An arginine, its long, positively charged side chain extending from a loop just ahead of a helix, marked the site studied on a bacterial phosphate-binding protein. Around it lay small nonpolar residues, other charged groups and strands bearing tyrosines.

Target sequence: MTMTTRKRFLCLLCCGLQACAASRELAPSATSIRIKGSDTMITLVQRWAEEFMQRHPSFAVYVEGGGTAAGIAALIKGEVEISAASRPLRAVEARQLAVRHHNVGVASLVAKDGLSIYLHPGNPVRNLGLAQVRDIYLGKIKSWREVGGRDEPIVALSRSPNSGTYLYFQEHVLDGQAYGSHVISLPTTAAIVAAVEKDSTALGYGGIAYGRQLVHCSIEGVSPTVAAVRRDLYPITRYLYLYTAEKPRGAAKLFIDWVLSKEGQRLVKEVDYVPLFEVP

Starting minibinder, 93 residues: MKEGEVEIKEKVIGDYYEVTAKYKSKKTLNPEKFFEELDKLGLPEDDENIPNMLVEDDEGILSLKIYLKDEEDKEKLKEFLKKFLEEQLKEEE

Predicted structure:
Amino acid sequence: MTMTTRKRFLCLLCCGLQACAASRELAPSATSIRIKGSDTMITLVQRWAEEFMQRHPSFAVYVEGGGTAAGIAALIKGEVEISAASRPLRAVEARQLAVRHHNVGVASLVAKDGLSIYLHPGNPVRNLGLAQVRDIYLGKIKSWREVGGRDEPIVALSRSPNSGTYLYFQEHVLDGQAYGSHVISLPTTAAIVAAVEKDSTALGYGGIAYGRQLVHCSIEGVSPTVAAVRRDLYPITRYLYLYTAEKPRGAAKLFIDWVLSKEGQRLVKEVDYVPLFEVP
Amino acid sequence: MKEGEVEIKEKVIGDYYEVTAKYKSKKTLNPEKFFEELDKLGLPEDDENIPNMLVEDDEGILSLKIYLKDEEDKEKLKEFLKKFLEEQLKEEE
């Protein structure tokens, strides 16, 4: 607790109300920003918050995960100023905002993410049609031989139903149909990557930033590259949002405007998400 | 885009029609009135996977986006959005 602890650059305001002393003397309480939401976006939002605070030391930005639905719920309750979302608001969520905040919510599109189909390097398959991916997850295609691979059974891996990624994949790839009973749910993208790495007959899905050691299958002949996702050429592309309950203003607007700047979008590229425009 | 102008656009995204209403306003949307009038259209209530969205761009233009699967409902929505937003913009004057 002596002066030697000053080098531990600890944001005391992030942990609640502490006595002053903090390196935060210049950060008035009116400049805090609370962000909650998508676990997919958590790394990116944390990097944005850190870089933003370095450039705007009078602001304290607090970031919490928990999922898109949890972030939207917190926004509706007034517990946060910004929700990080990996999907648009649902109609029921917009109605709840209207009741509480007299607004349907305002989305800022801040990045894109492509969903790769992960394959083991020893699996000879390198390209699938969107319909083939769908039929694998519906259980209509059961052997890799049916899609140009070895005569081995397919082990299909998904995220859990609470995941925005699971719901997006169901809507966009499965045409809203239920996942087949053969599909094995795993709690995280990292768990999917690990399982595919250990089993050459497995496939799974997740963001293009994960699974660098795995094959990222081409879909309809298009590789899931940053450029292909940014140009909307890759078929399995989703948008990432920052939501506010009303039109952004004050600290929230400053943060979102910075996120959308060249500096903010450079960070999108650095964490291997897809920026909205070309950045060096 | 001119003050008071409402532009309605549509495109197909996967199995959905995306309807976008663009307009320039200092205020967003009156949500209570919006949902009250939207409900009169009789659109399916259990269309839970087609969320409402309002997006602001850097020119102060607001975009209200709605996703639908049915073409007839899409046409009803387009007409509704144009009329509703034009009336709101008139009231702001």

Binding was never measured, and every structure and outcome described here came from structure prediction. Each candidate was made by editing the current lead, initially the starting design, and was ranked against it.

Phe35Gln ranked lower than the starting design. The edit replaced an aromatic ring in the binder's first helix with a polar amide. Neither version could be placed reliably on the target, so no particular contact explained the drop.

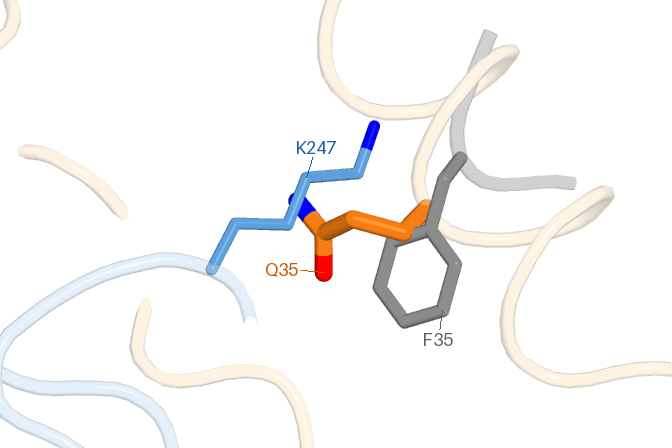
Phe35Gln with target Lys247, the old binder laid onto the new pose; close-ups show the old side chain in gray, the new one in orange and target residues in blue. Each close-up shows one of several predicted models, with close polar atoms joined by dashes; only those that persist from model to model count as bonds in the text.

Phe35Tyr also ranked lower. It kept the ring and added a hydroxyl, and the binder's placement remained uncertain. Together with the glutamine result, this hinted that the position tolerated added polarity poorly.

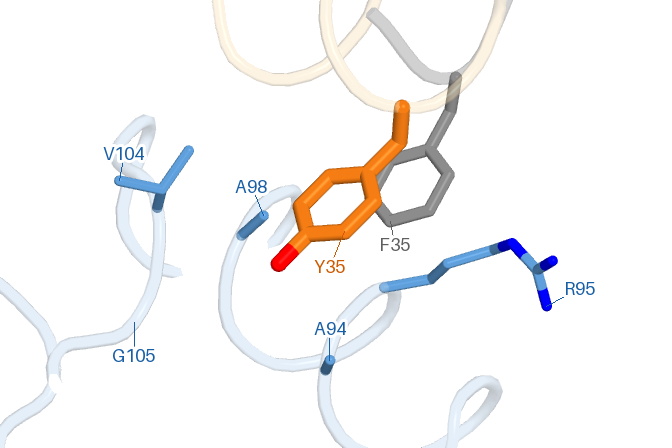
Phe35Tyr with target Ala94, Arg95, Ala98, Val104 and Gly105.

With Glu32Lys/Asn52Thr, the candidate ranked lower. One edit reversed a charge in the binder's first helix, and the other put a branched side chain in its third strand. Without a dependable pose or separate tests, the cause stayed open.

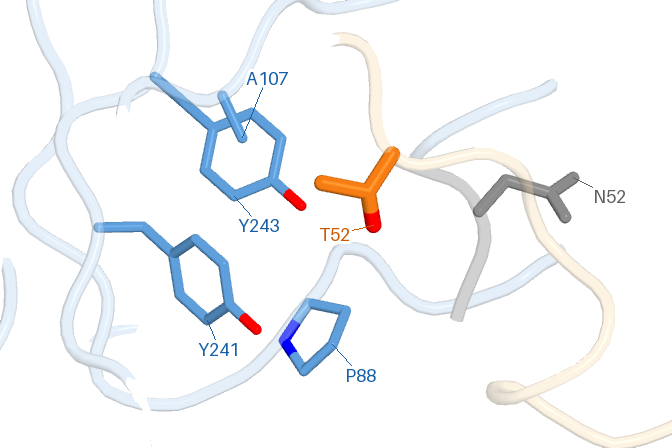
Asn52Thr with target Pro88, Ala107, Tyr241 and Tyr243, the old binder laid onto the new pose.

Asn49Val left the ranking about the same. Making this binder loop residue nonpolar did not settle the binder onto the target, and the starting design remained the current lead.

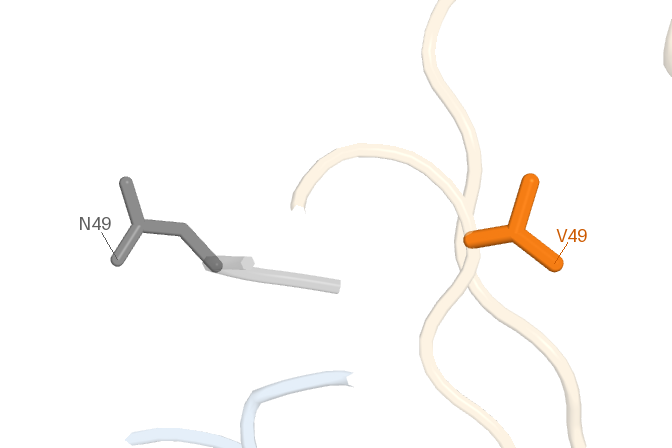
Asn49Val, the old binder laid onto the new pose, with no target residue near enough to draw.

With Asp15Asn/Tyr16Thr, the modelled interface improved greatly. The binder now took a well-defined position, with its loop residue Asn15 against target Asp175, while its Thr16, in the second strand, made no consistent target contact. Removing a negative charge near an aspartate may have eased repulsion, or removing the bulky tyrosine may have let the binder settle. Both edits were carried forward in the current lead.

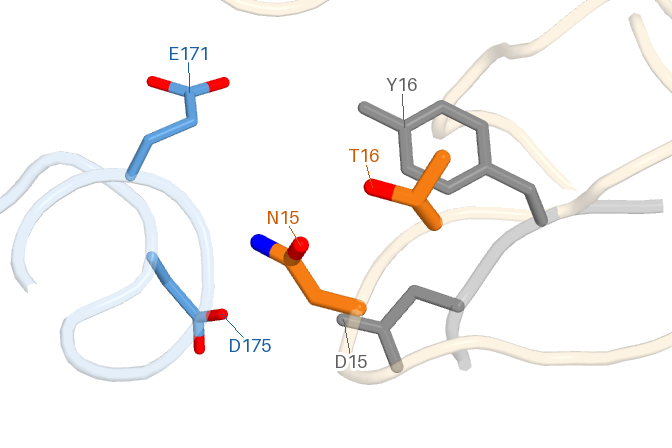
Asp15Asn/Tyr16Thr with target Glu171 and Asp175.

Met53Trp/Leu54Lys ranked far lower. In the binder's third strand, Met53 had touched target Ala94 and formed a backbone hydrogen bond with target Leu89. Tryptophan kept the former and reached target Val104, but lost the bond. Binder Leu54 had rested on target Pro88, Ala107 and Tyr241; lysine gave up the proline contact, though it hydrogen-bonded to the tyrosine. Binder Phe35, Pro51 and Tyr67 also lost their links to target Val104, Ala91 and Pro88, respectively. Extra bulk, a charge on a nonpolar patch, or both may have unseated the strand.

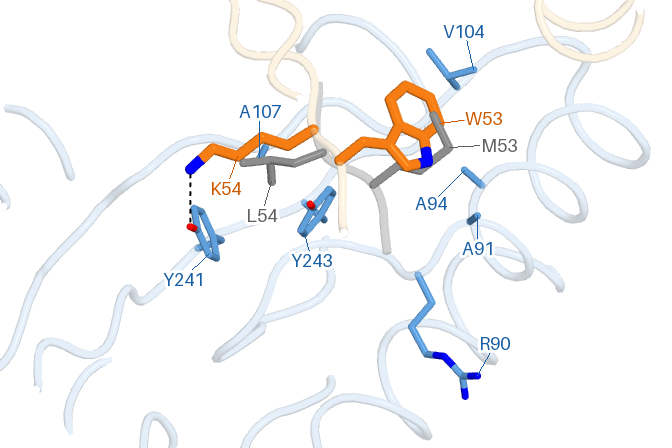
Met53Trp/Leu54Lys with target Ala91, Ala94, Val104, Ala107 and Tyr241.

Leu54Phe made the modelled interface deteriorate sharply. The ring still met target Ala107 and Tyr241 but missed Pro88, and the binder shifted. Its Asn52 gained a hydrogen bond to target Tyr243 and its Met53 reached target Val106, while its Ser25, Lys26 and Thr28 all let go of target Lys247. Being nonpolar was apparently not enough at position 54; shape seemed to matter too.

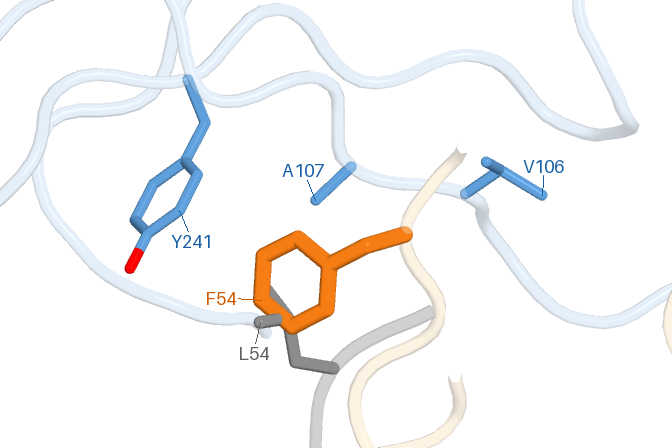
Leu54Phe with target Val106, Ala107 and Tyr241, the old binder laid onto the new pose.

Lys26Arg/Asp57Met ranked lower. Binder Asp57, in the third strand, had formed a salt bridge with target Lys247, whereas uncharged methionine only lay against it. That lysine also lost its hydrogen bond to the binder's loop backbone at position 26, along with its contacts to binder Ser25 and Thr28. New packing between binder Asn52 and target Leu89 apparently did not compensate, though either edit could have been responsible.

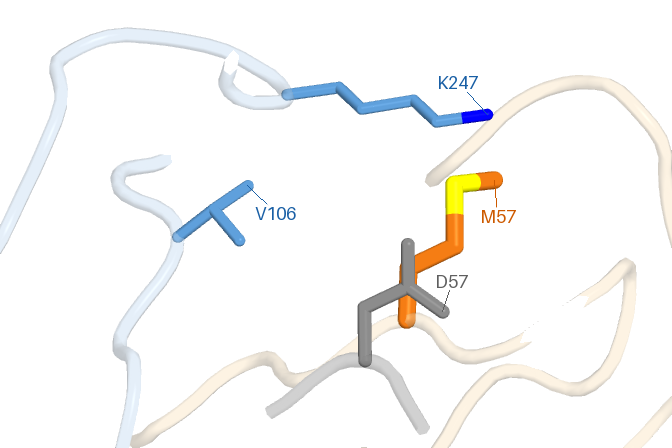
Asp57Met with target Val106 and Lys247.

The Pro31Leu candidate ranked far lower. Proline, in the binder's first helix, had nestled against target Ala98 and His102; with leucine, the binder no longer had a reliable placement. The larger side chain may not have fitted so close to the target.

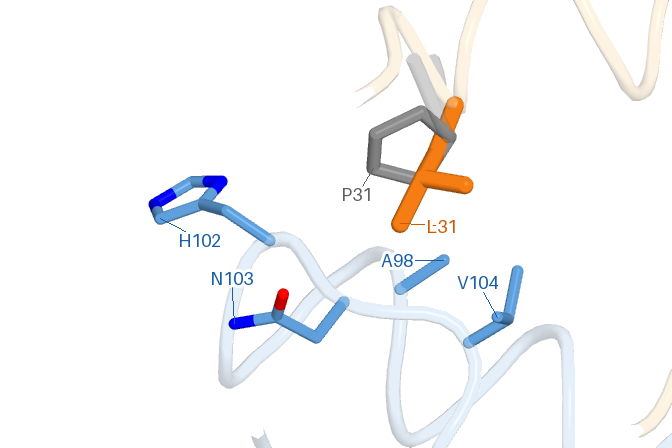
Pro31Leu with target Ala98, His102, Asn103 and Val104.

With Ile50Glu, the modelled interface improved. Isoleucine in this binder loop had made no lasting target contact, but glutamate formed a salt bridge with target Arg90. Binder Asp47 paired with the same arginine, and binder Asn52 settled against target Leu89. A polar, acidic residue plausibly suited this positively charged spot better than an idle hydrocarbon. The candidate became the current lead.

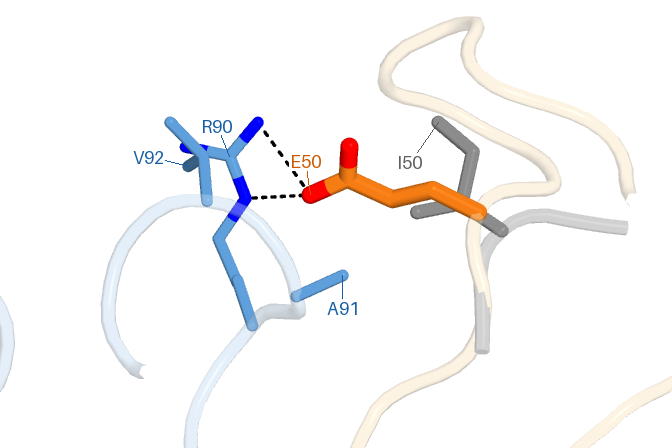
Ile50Glu with target Arg90, Ala91 and Val92.

Pro31Ala/Glu50Asn ranked about level with the current lead and was not kept. Binder Ala31 retained proline's contacts with target Ala98 and Asn103 but not His102. Binder Asn50 lay against target Ala91, the salt bridges from binder positions 47 and 50 to target Arg90 disappeared, and binder Met53 reached target Val104. The edits may have offset each other, but the result suggested that a small residue could serve at 31 and a neutral polar one at 50.

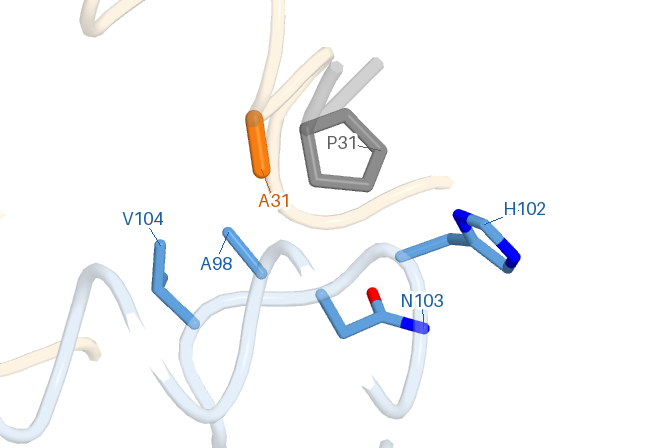
Pro31Ala with target Ala98, His102, Asn103 and Val104.

Glu50Leu ranked lower. Leucine touched target Ala91 and Val92, and binder Glu56 met target Ala107, but the pairing of binder positions 47 and 50 with target Arg90 was lost, as was binder Asn52's contact with target Leu89. Since the asparagine candidate had held level without those salt bridges, the cost may have come partly from a greasy side chain in a polar setting.

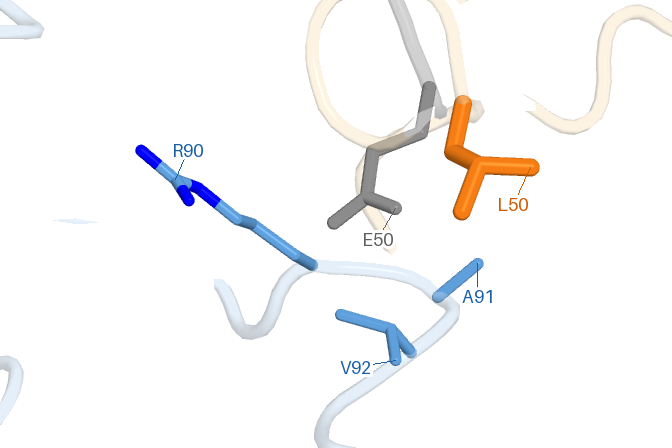
Glu50Leu with target Arg90, Ala91 and Val92.

Under Glu50Tyr/Leu54Ile, the modelled interface deteriorated greatly. Binder Tyr50 leaned on target Ala91 and hydrogen-bonded to target Arg95, while the salt bridges to target Arg90 and binder Asn52's contact with target Leu89 vanished. Binder Ile54 kept target Tyr241 but lost Pro88 and Ala107, perhaps because isoleucine branches closer to the backbone than leucine. The share of each edit could not be separated.

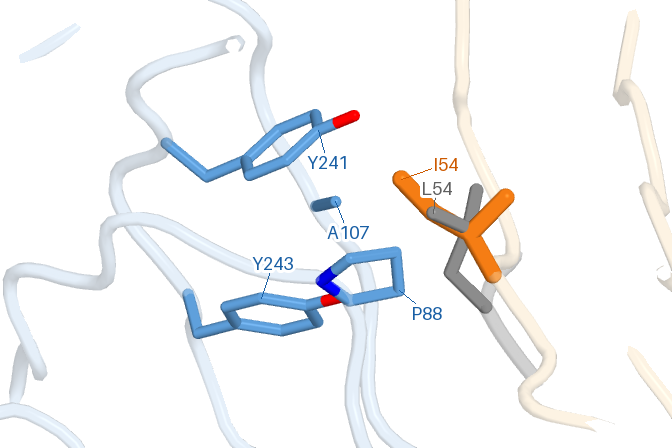
Leu54Ile with target Pro88, Ala107, Tyr241 and Tyr243.

Leu29Pro ranked far lower. From a binder loop, leucine had covered target Val104; proline found no stable partner, although binder Glu56 gained a contact with target Ala107. Lost nonpolar packing was a likely cause, and proline's constrained backbone may also have distorted the loop.

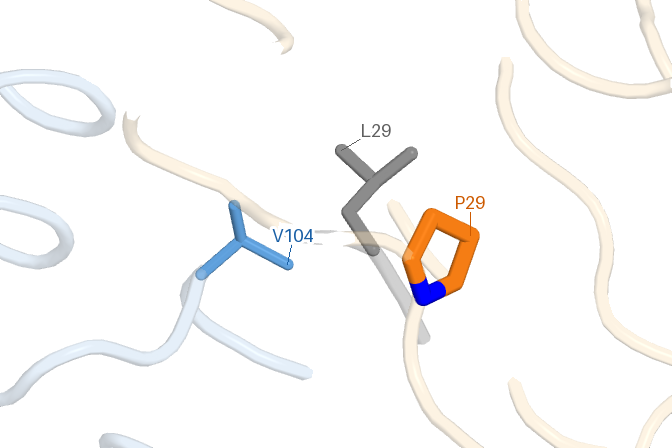
Leu29Pro with target Val104.

After Asn15Asp/Met53Ile, the ranking was essentially unchanged, and the current lead stayed. Binder Asn15 had only grazed target Asp175, and aspartate put a like charge beside it. Binder Ile53 preserved the backbone bond to target Leu89 while trading target Ala94 for Ala91. Binder Glu56 met target Ala107, and binder Asn52 left target Leu89. Tolerance of aspartate hinted that Tyr16Thr had mattered more in the earlier pair, though it was never tested alone.

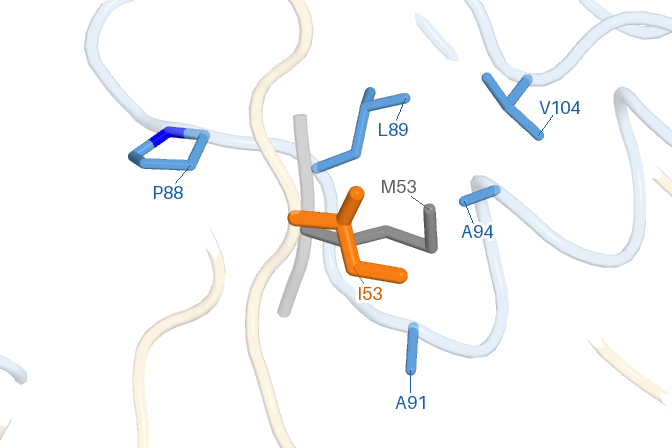
Met53Ile with target Pro88, Leu89, Ala91, Ala94 and Val104.

Phe35Leu/Asp57Glu ranked far lower. Binder Phe35 had spread across target Ala94, Arg95, Ala98 and Val104, and binder Asp57 had paired with target Lys247. Although both edits kept the chemical class, the binder could no longer be placed with confidence. Leucine may have underfilled the ring's space, or the longer glutamate may have misplaced its charge.

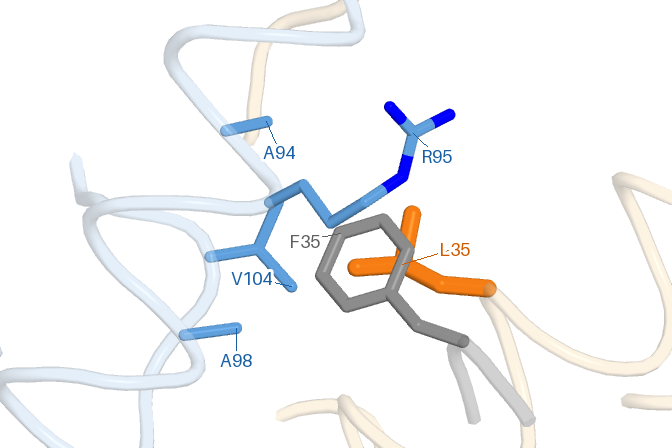
Phe35Leu with target Ala94, Arg95, Ala98 and Val104.

The best design of the series carried Asp15Asn/Tyr16Thr/Ile50Glu. It ranked far higher than the start and had a confidently predicted interface.

Final sequence: MKEGEVEIKEKVIGNTYEVTAKYKSKKTLNPEKFFEELDKLGLPEDDENEPNMLVEDDEGILSLKIYLKDEEDKEKLKEFLKKFLEEQLKEEE

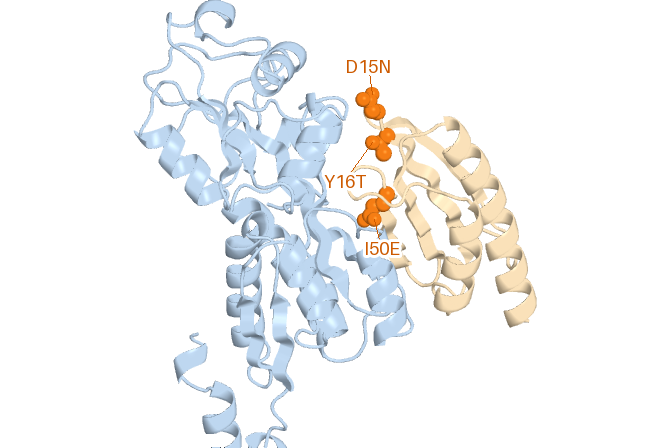
The whole final complex, with the target in pale blue, the binder in pale orange and side chains that differ from the start as orange spheres.

The predictions favored a binder whose third strand made backbone hydrogen bonds to the target, from binder Met53 to target Leu89 and from binder Val55 to target Ala107. Methionine or isoleucine served at binder position 53. Position 54 was best as leucine, lying across target Pro88, Ala107 and Tyr241; phenylalanine ranked far lower, as did paired edits containing lysine or isoleucine.

Against the target's helix and the loop after it, the predictions favored closely fitted nonpolar residues on the binder: leucine at 29, a compact proline or possibly alanine at 31, and phenylalanine at 35. Around these, binder Asp39 paired with target Arg95, binder Asp47 and Glu50 with target Arg90, and binder Asp57 with target Lys247, although asparagine also appeared acceptable at 50. Every confidently placed design had threonine at binder position 16. The changes to avoid, on these predictions, were proline at 29, added bulk at 31, added polarity at 35, a greasy side chain at 50 and a different shape at 54.